Designing an antibody against a Microviridae nonstructural protein

The target is a nonstructural protein from Microviridae sp., possibly just one domain of it.

Target sequence: MKLTIFSIYDEKAQAFITPFALPQAGMAMRTFADCCNNPEHAFGKHPHDYTLFQIGEFDDETAAITPTKKPLGNGVEFVALELADKQEQLEMTAALDEQEEKTDDVTGTAFPANA

Its site combines helices with neighbouring strands and loops, and the binder is an antibody Fv.

Starting design: VH: QVQLPESGPRLVKPSETLSLTCSVSGESISSPVNEWTWIRQHPGKGLEWIGNIYVKGEPNYSPSLKTRLTISIDTSKNQFYLRLNSATAADTAVYYCARNYQGRRRRSSGRIDYAVWGQGTTVTVSS VL: DIVMTQSPLSLPVTPGEPASISCRSSQSLFVADPGTYLDWYLQKPGQSPQLLIYLASNRASGVPDRFSGSGSGTYFTLKISRVEAEDVGVYYCMQTFDDHYTFGQGTKVEIK

Predicted complex (target, then binder):
């Protein structure tokens, strides 16, 4: 299987975090967006400080690594647009927290919580 | 509301290039989390994923079509495209464009519009 | 390619009764976060496909709560608690786990 290697540039730390690998870039972008839209996540508190990068490919049969460096976007680009729907606003504080999955728990995620 | 009309020639001759355009209205194609996708459905058959593209990064292609396939995006026109070279009768199908996955709002939103599909366009490859 | 296998391929139903469709993948679709990369679609007669379930168990916006998805790893189930006449059409599972997605063969749901 071929995995894509990612990292996140932390502007305050002036450094990239420890790399991580996923089957495809869409997964990294969606998970990064979830973190950027979570107000209790470090990325959600300061999304402008974090930029997602694709930094390579990894072949798990041969251990071959092909380096690249492609910015996929800054955290502010991943923050969802606000909706003007009153019904949606009334439901926000009550219903999303019942969504079940610990999507705001980033301790077990592919993304580090203390980045 | 978000709409994804497909357009392009309805009849394509064998060996020519099948070219389609998906015009995006009701949202900007520039969001990095949106996945712009082509799907087709042969007559009387199921759905076949063709490929996708993000505004950032490389397109992904179905392995069976990869050697003939190009997917591209033009953010200034709010459009993305399908080109399938060397068309054969086996490429006759209804072609759909779709936007998969709009980035989740912060938890206070409550609504997620995960996928929107076009109405589909029939392309016939015939002499 | 990840092969997606649906069962049954044809499902005659009686309105008001439950229905169940299964989908099996040739490899695990699980990633630790956010979970399981499997979607369910319904294509009603003469219409484009519409998303019912994403990430194995989450209902898409506007989808009635009689639809539910479950499963993990390689085996997944879509359930309709009380079938209505408007639920006829072809149901597809689709994996979004790897960099090229695949659909199941489809399950045609019809009124008996």
């Amino acid at each position: 299987m071929k995995l894509t290697i990612f990292s996140i540039y932390d502007e305050k730390a002036q450094a990239f975090i420890t790399p991580f690998a996923l089957p495809q870039a869409g997964m990294a972008m969606r998970t990064f967006a979830d973190c950027c839209n979570n107000p209790e996540h470090a990325f959600g508190k300061h999304p402008h400080d974090y930029t997602l990068f694709q930094i390579g490919e990894f072949d798990d049969e041969t251990a071959a690594i092909t380096p690249t460096k492609k910015p996929l976007g800054n955290g502010v680009e991943f923050v969802a647009l606000e909706l003007a729907d009153k019904q949606e606003q009334l439901e926000m504080t009550a219903a999303l927290d019942e969504q079940e999955e610990k999507t705001d728990d980033v301790t077990g995620t592919a993304f580090p919580a203390n980045a | 509301q978000v709409q994804l009309p497909e357009s392009g020639p309805r009849l394509v001759k064998p060996s020519e290039t099948l070219s389609l355009t998906c015009s995006v209205s009701g949202e900007s194609i520039s969001s990095p989390v949106n996945e712009w996708t082509w799907i087709r459905q042969h007559p009387g058959k199921g759905l076949e994923w063709i490929g996708n593209i993000y505004v950032k990064g490389e397109p992904n292609y179905s392995p069976s079509l990869k050697t003939r396939l190009t997917i591209s995006i033009d953010t200034s026109k709010n459009q993305f495209y399908l080109r399938l070279n060397s068309a054969t009768a086996a490429d006759t199908a209804v072609y759909y464009c779709a936007r998969n996955y709009q980035g989740r709002r912060r938890r206070s939103s409550g609504r997620i519009d995960y996928a929107v599909w076009g109405q589909g366009t029939t392309v016939t490859v015939s002499s | 390619d990840i092969v997606m296998t649906q069962s049954p391929l044809s499902l005659p139903v009686t309105p008001g009764e439950p229905a169940s469709i299964s989908c099996r993948s040739s490899q695990s679709l699980f990633v630790a976060d956010p979970g399981t990369y499997l979607d369910w679609y319904l294509q009603k007669p003469g219409q484009s496909p519409q998303l019912l379930i994403y990430l194995a168990s989450n209902r898409a916006s506007g989808v009635p709560d009689r639809f539910s998805g479950s499963g993990s790893g390689t085996y997944f189930t879509l359930k309709i608690s009380r079938v209505e006449a408007e639920d006829v059409g072809v149901y597809y599972c689709m994996q979004t786990f790897d960099d090229h997605y695949t659909f199941g063969q489809g399950t045609k749901v019809e009124i008996k």

H: and L: mark the binder's heavy and light chains, and unprefixed residues are the target's. Numbering runs sequentially along each chain, not by an antibody scheme. The site includes Pro23 and Gln24 in a loop, Lys70 in a strand, and the helical residues Met27, Met29, Glu77 and Phe78.

Every structure and outcome here is computed, not measured. Each step alters the baseline, the best design so far.

Step 1. My read on leucine in place of both H:Arg106 and L:Pro34 is a probable gain in predicted affinity. In CDR-H3, H:Leu106 only grazes Asp34, giving up arginine's contact with Asn37 and hydrogen bond to the Gly44 backbone. In CDR-L1, proline merely brushed Thr31, whereas L:Leu34 packs against Leu22 and Thr31. That nonpolar fit may help, though the pose also shifts. Both swaps enter the baseline.

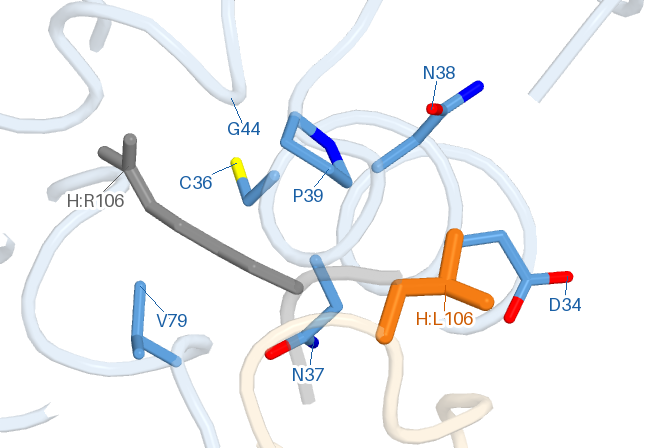
Leucine in place of H:Arg106 near Asp34, Asn37 and Gly44, with the old side chain gray, the new one orange and target residues blue. Each close-up shows one of several predicted models, with close polar atoms joined by dashes; the description keeps to bonds found in a majority of the models.

Step 2. With isoleucine in place of H:Ser31 and tyrosine in place of H:Gln102, the binder is predicted to hold on far more tightly than the baseline. H:Ile31, in CDR-H1, adds only a faint touch on Glu77. H:Tyr102, in CDR-H3, loses glutamine's hydrogen bond to Arg30 and finds no steady partner. The pose moves, and these contacts do not explain the gain. Both swaps are kept.

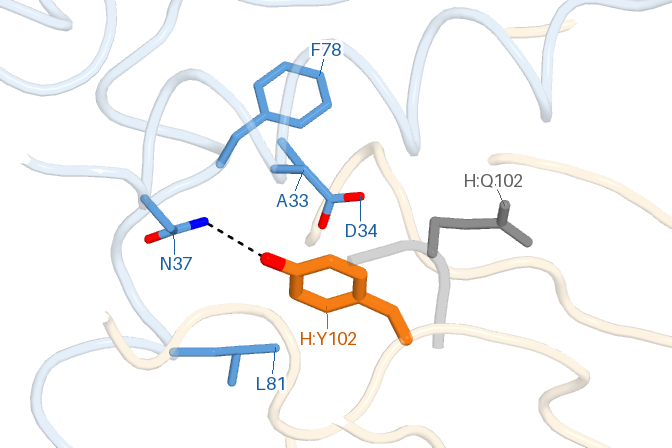
Tyrosine in place of H:Gln102 near Ala33, Asp34 and Phe78, with the old binder overlaid on the new pose.

Step 3. For the variant with glutamine in place of H:Tyr102, arginine in place of H:Leu106 and proline in place of L:Leu34, modelled binding is far worse. Glutamine regains its hydrogen bonding to Arg30, but packing is lost between H:106 and Glu82, and between L:34 and both Leu22 and Thr31. Only H:Ile31 remains of the earlier swaps, so it seems insufficient alone. The baseline stands.

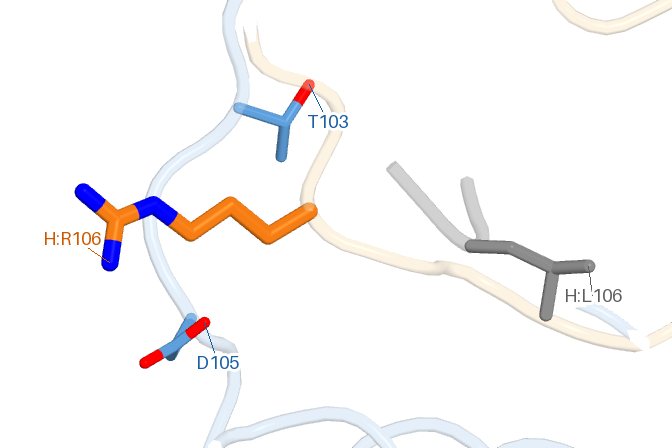
Arginine in place of H:Leu106 near Thr103 and Asp105, with the old binder overlaid on the new pose.

Step 4. If we put phenylalanine in place of H:Gly103, lysine in place of H:Arg107 and isoleucine in place of L:Phe97, the binder is expected to bind less strongly. H:Phe103 makes new contacts with Ala33, Ala80 and Glu82, while H:107 stays marginal. In CDR-L3, L:Ile97 keeps Met27 but loses Pro23, perhaps because it lacks the ring's reach. None is kept.

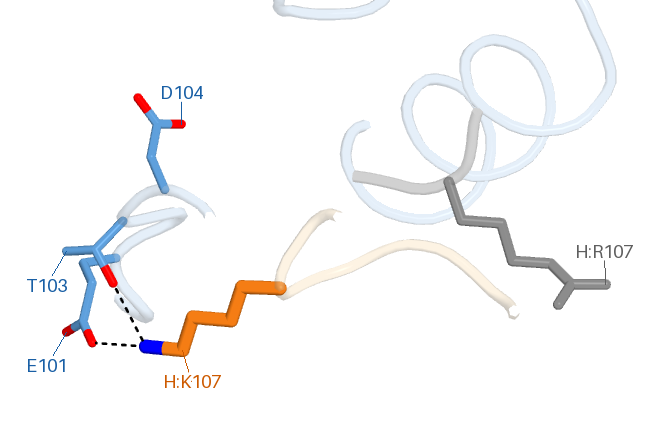
Lysine in place of H:Arg107 near Glu101, Thr103 and Asp104, with the old binder overlaid on the new pose.

Step 5. The variant with methionine in place of both H:Val33 and L:Thr96 shows reduced predicted binding. H:Met33 keeps valine's contacts with Met29, Ala33 and Phe78 but drops Arg30, and L:96 still hydrogen-bonds to the Gln24 backbone. The H:Glu35 salt bridge to Arg30 and the L:Phe97 contact with Met27 disappear, suggesting that the longer side chains unsettle the fit. Both are discarded.

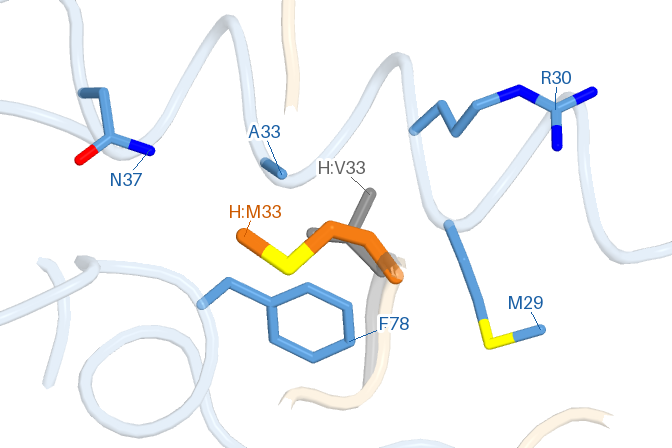
Methionine in place of H:Val33 near Met29, Arg30, Ala33 and Phe78.

Step 6. My read on arginine in place of H:Leu106 and asparagine in place of L:Asp33 is a probable loss in predicted affinity. Arginine trades Glu82 for packing against Val79 and Leu81 and hydrogen bonds to the Cys36 and Gly44 backbones. L:Asn33 skims Phe111 and Ala113, where aspartate had no steady contact. The added contacts do not account for the loss. The baseline stays.

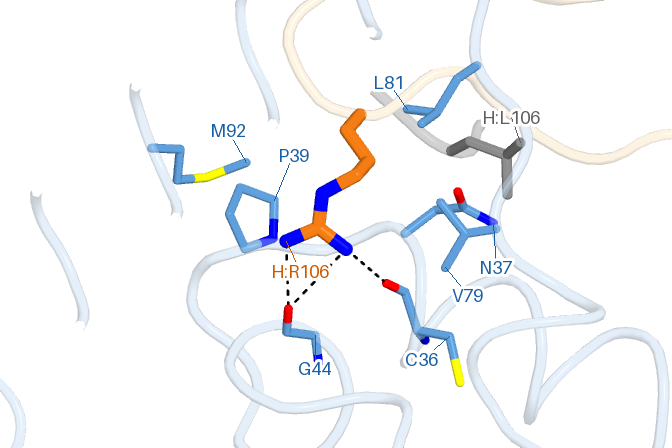
Arginine in place of H:Leu106 near Cys36, Gly44, Val79 and Leu81.

Step 7. With tryptophan in place of both H:Arg107 and L:Phe97, and leucine in place of L:Asp33, the modelled hold is far looser. H:Trp107 settles against Asn37 and Glu82, L:Trp97 adds Met1 to Pro23 and Met27, and L:Leu33 brushes Thr109 and Ala110. The bulk may force a poorer pose, but the contacts reveal no culprit. All are dropped.

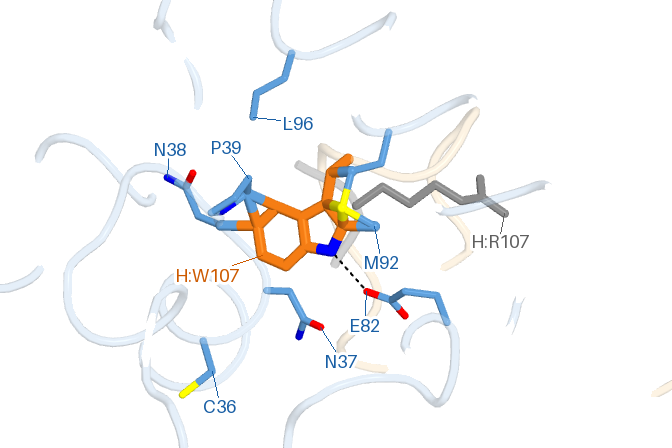
Tryptophan in place of H:Arg107 near Asn37 and Glu82.

Step 8. For arginine in place of H:Lys56 and phenylalanine in place of L:Tyr37, predicted binding is about the same. In CDR-H2, arginine preserves the Glu77 salt bridge and Leu72 packing, and adds a hydrogen bond to the Leu72 backbone. L:Phe37 still rests against Met27, so the hydroxyl looks dispensable. H:Glu35 loses its bridge to Arg30. Neither swap is adopted.

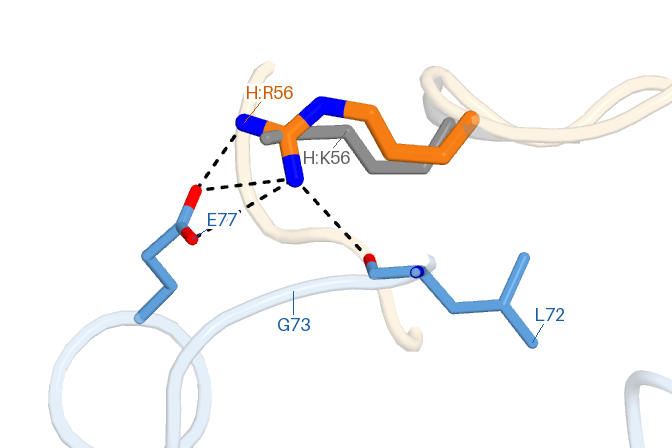
Arginine in place of H:Lys56 near Leu72 and Glu77, with the old binder overlaid on the new pose.

Step 9. If we put arginine in place of H:Lys56 and asparagine in place of L:Asp33, the binder should, by prediction, bind about as strongly. Arginine again engages Leu72 and Glu77, and asparagine only skims Ala110 through Ala113. Its apparent harmlessness here points toward H:Arg106 as the cost in step 6. The baseline is unchanged.

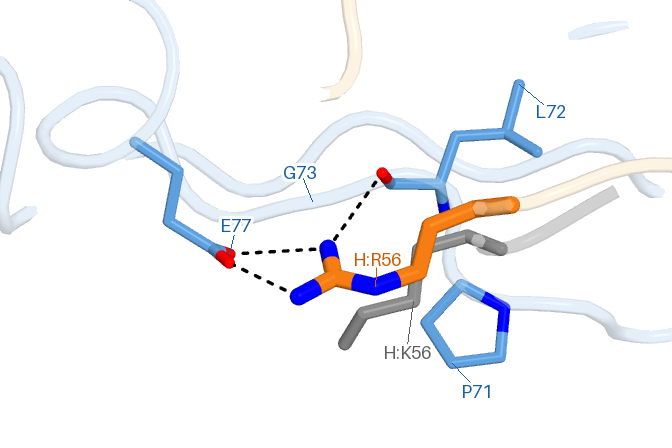
Arginine in place of H:Lys56 near Pro71, Leu72 and Glu77.

Step 10. The variant with arginine in place of H:Lys56 and glycine in place of H:Arg107 shows essentially unchanged predicted binding. H:Arg56 repeats its contacts, and the H:Glu35 bridge is again lost. Glycine gives up only glancing touches on Glu82 and Gln89, so the arginine at H:107 probably contributes little. Neither is kept.

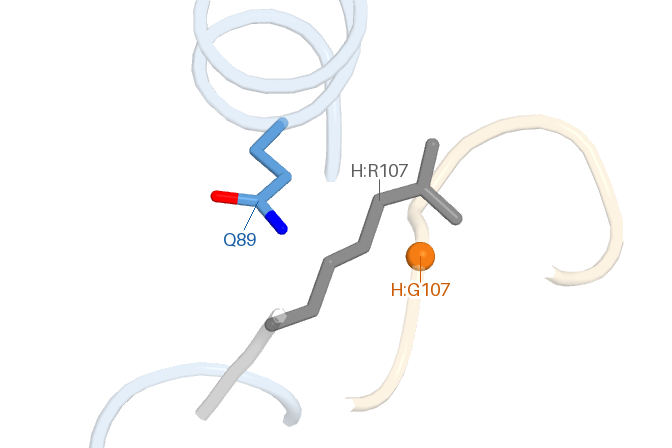
Glycine in place of H:Arg107 near Gln89, with the old binder overlaid on the new pose.

Step 11. My read on tyrosine in place of L:Leu34 and glutamate in place of L:Phe97 is a probable drop in predicted affinity. Tyrosine retains Leu22 and Thr31, but glutamate only grazes Pro23, Met27 and nearby residues. A charged group is plausibly a poor substitute for a ring on this nonpolar patch. The baseline stands.

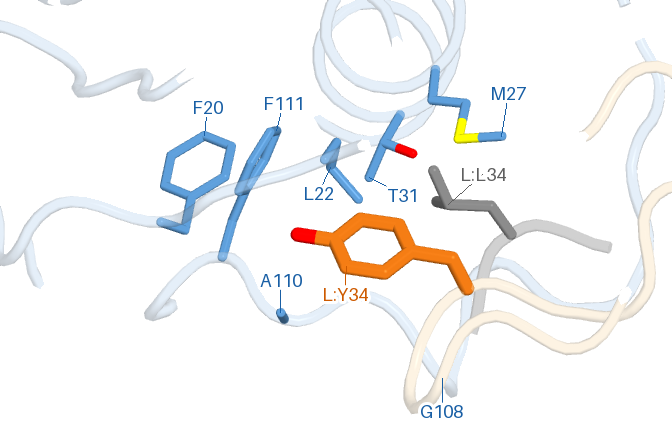
Tyrosine in place of L:Leu34 near Leu22, Met27 and Thr31.

Step 12. With leucine in place of L:Asp33 and alanine in place of L:Tyr37, the predicted grip is far looser. Alanine no longer reaches Met27, L:Leu33 just brushes Thr31, and L:Leu34 comes away from Leu22 and Thr31. Losing the ring may undermine CDR-L1 packing, although L:Leu33 also featured in step 7's large loss. Both are discarded.

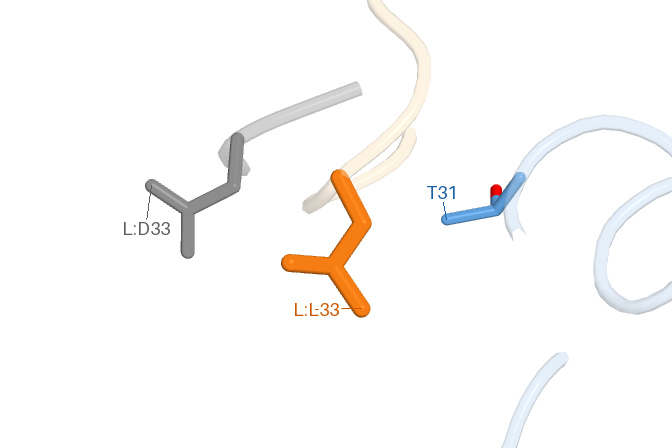
Leucine in place of L:Asp33 near Thr31, with the old binder overlaid on the new pose.

Step 13. For arginine in place of H:Leu106, phenylalanine in place of L:Tyr37 and leucine in place of L:Phe97, computed binding is far worse. Arginine loses Glu82 and finds no steady partner, L:Leu97 keeps Pro23 but loses Met27, and H:Val33 leaves Met29. L:Phe37 still contacts Met27 and seemed tolerated earlier, making the other swaps likelier causes. None is kept.

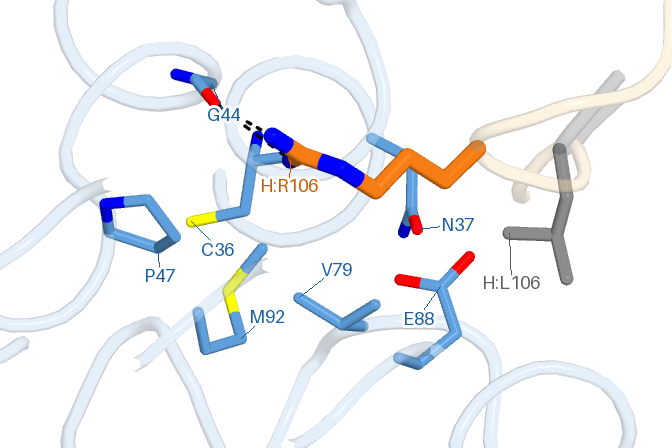
Arginine in place of H:Leu106 near Cys36, Asn37 and Val79, with the old binder overlaid on the new pose.

Step 14. If we put phenylalanine in place of L:Gly35, tryptophan in place of L:Asp98 and asparagine in place of L:Asp99, the binder is expected to bind far less strongly. The glycine had no steady contact, and both CDR-L3 aspartates lightly touched Gln24. The variant has no reliable pose, so crowding by the new rings is only a guess. The baseline stays.

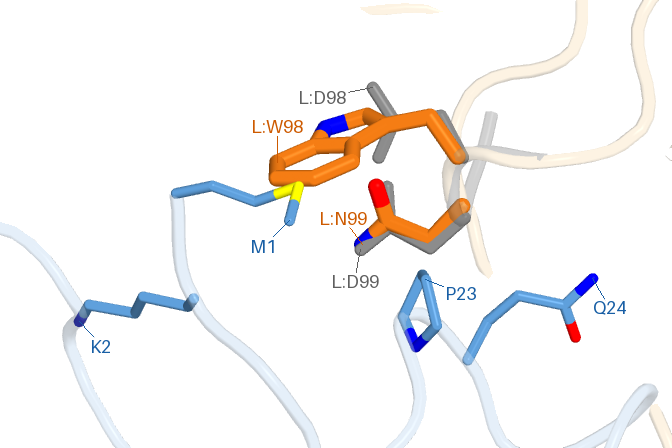
Tryptophan in place of L:Asp98 and asparagine in place of L:Asp99 near Pro23 and Gln24, overlaid on the earlier pose.

Step 15. The variant with phenylalanine in place of H:Gly110 and tyrosine in place of L:Asp99 shows greatly reduced predicted binding. Tyrosine packs against Gln24 and hydrogen-bonds to Thr4 and the Ala25 backbone, while phenylalanine grazes Asn37. These added contacts leave the loss unexplained, though CDR-H3 may need glycine's flexibility. Both are dropped.

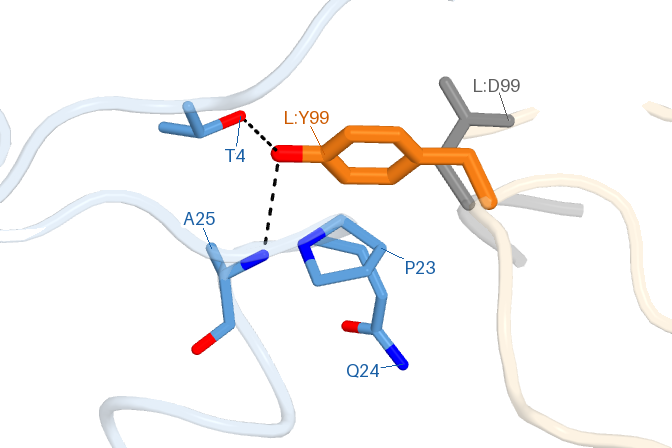
Tyrosine in place of L:Asp99 near Thr4, Gln24 and Ala25.

Step 16. My read on aspartate in place of H:Tyr54 and threonine in place of both H:Tyr102 and L:Gly35 is a large loss in predicted affinity. No dependable pose emerges. H:Tyr54 lay against Gly26 and Met29, a surface unlikely to welcome a short acid, but the other swaps could matter despite replacing residues without steady contacts. None is kept.

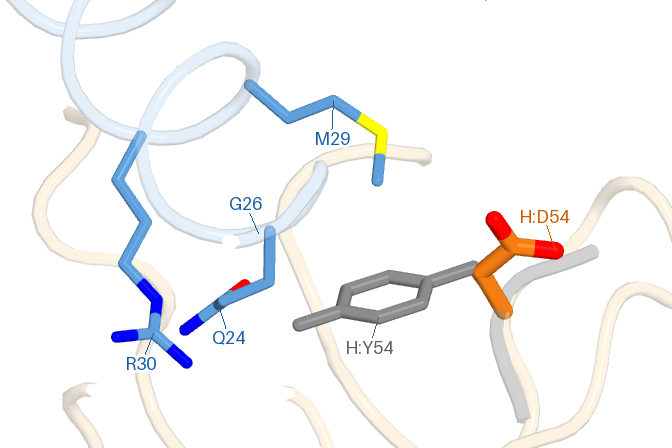
Aspartate in place of H:Tyr54 near Gly26 and Met29, overlaid on the earlier pose.

Step 17. With arginine in place of H:Lys56, valine in place of H:Gly57 and glutamine in place of H:Tyr114, the binder is predicted to hold on more tightly. Glycine only brushed Lys70, whereas H:Val57 packs against Ala25 and Met29. H:Arg56 makes its familiar contacts, and H:114 has no steady partner before or after. H:Glu58 loses its salt bridge to Lys70, and L:Tyr101 its hydrogen bond to Gln24. Since H:Arg56 appeared neutral earlier, valine's nonpolar packing is the likeliest benefit, though it is not isolated. All three enter the baseline.

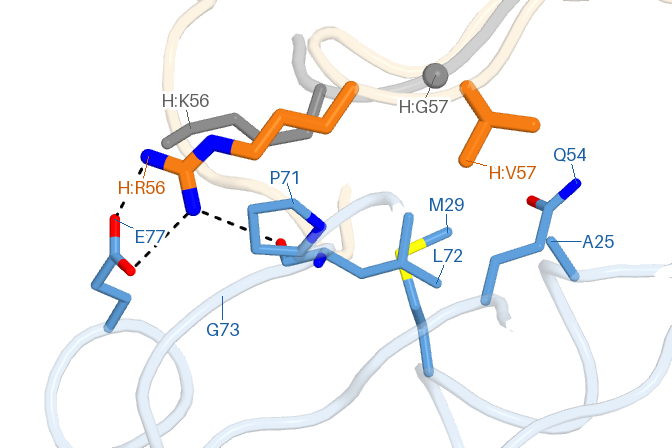
Arginine in place of H:Lys56 and valine in place of H:Gly57 near Ala25, Met29, Leu72 and Glu77.

The best design carries the swaps from steps 1, 2 and 17. It is predicted to bind far better than the start, with a confidently modelled interface.

Final design: VH: QVQLPESGPRLVKPSETLSLTCSVSGESISIPVNEWTWIRQHPGKGLEWIGNIYVRVEPNYSPSLKTRLTISIDTSKNQFYLRLNSATAADTAVYYCARNYYGRRLRSSGRIDQAVWGQGTTVTVSS VL: DIVMTQSPLSLPVTPGEPASISCRSSQSLFVADLGTYLDWYLQKPGQSPQLLIYLASNRASGVPDRFSGSGSGTYFTLKISRVEAEDVGVYYCMQTFDDHYTFGQGTKVEIK

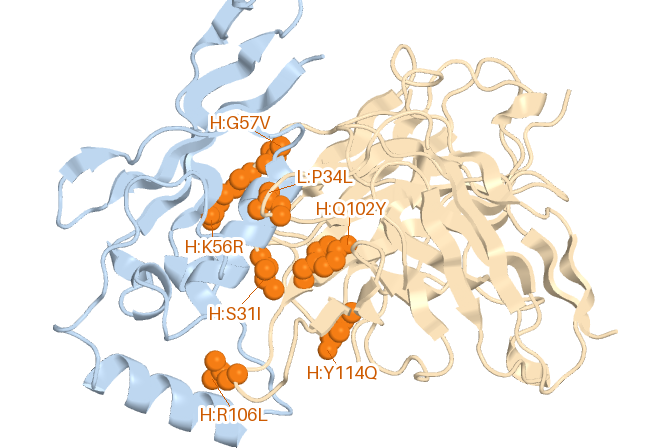
The whole final complex, with the target pale blue, the binder pale orange and side chains that differ from the start as orange spheres.

The predictions favor nonpolar cover around the helix bearing Met27 and Met29. On the light chain, that means L:Val31 and an aromatic ring at L:37 against Met27, phenylalanine at L:97 spanning Pro23 and Met27, and leucine at L:34 against Leu22 and Thr31. On the heavy chain, H:Val33, H:Tyr54 and H:Val57 surround Met29, while H:Pro32 and H:Val33 cover Phe78. In the final pose, H:Tyr102 and L:Leu55 lie against Arg30. The polar anchors are a positive side chain at H:56 for Glu77 and the hydrogen bond from L:Thr96 to the Gln24 backbone.

Though drawn from combined swaps, the predictions argue against restoring arginine at H:106, replacing L:Phe97, stripping the rings from L:37 or H:54, and adding bulky aromatics to the CDR3 loops merely to gain contacts.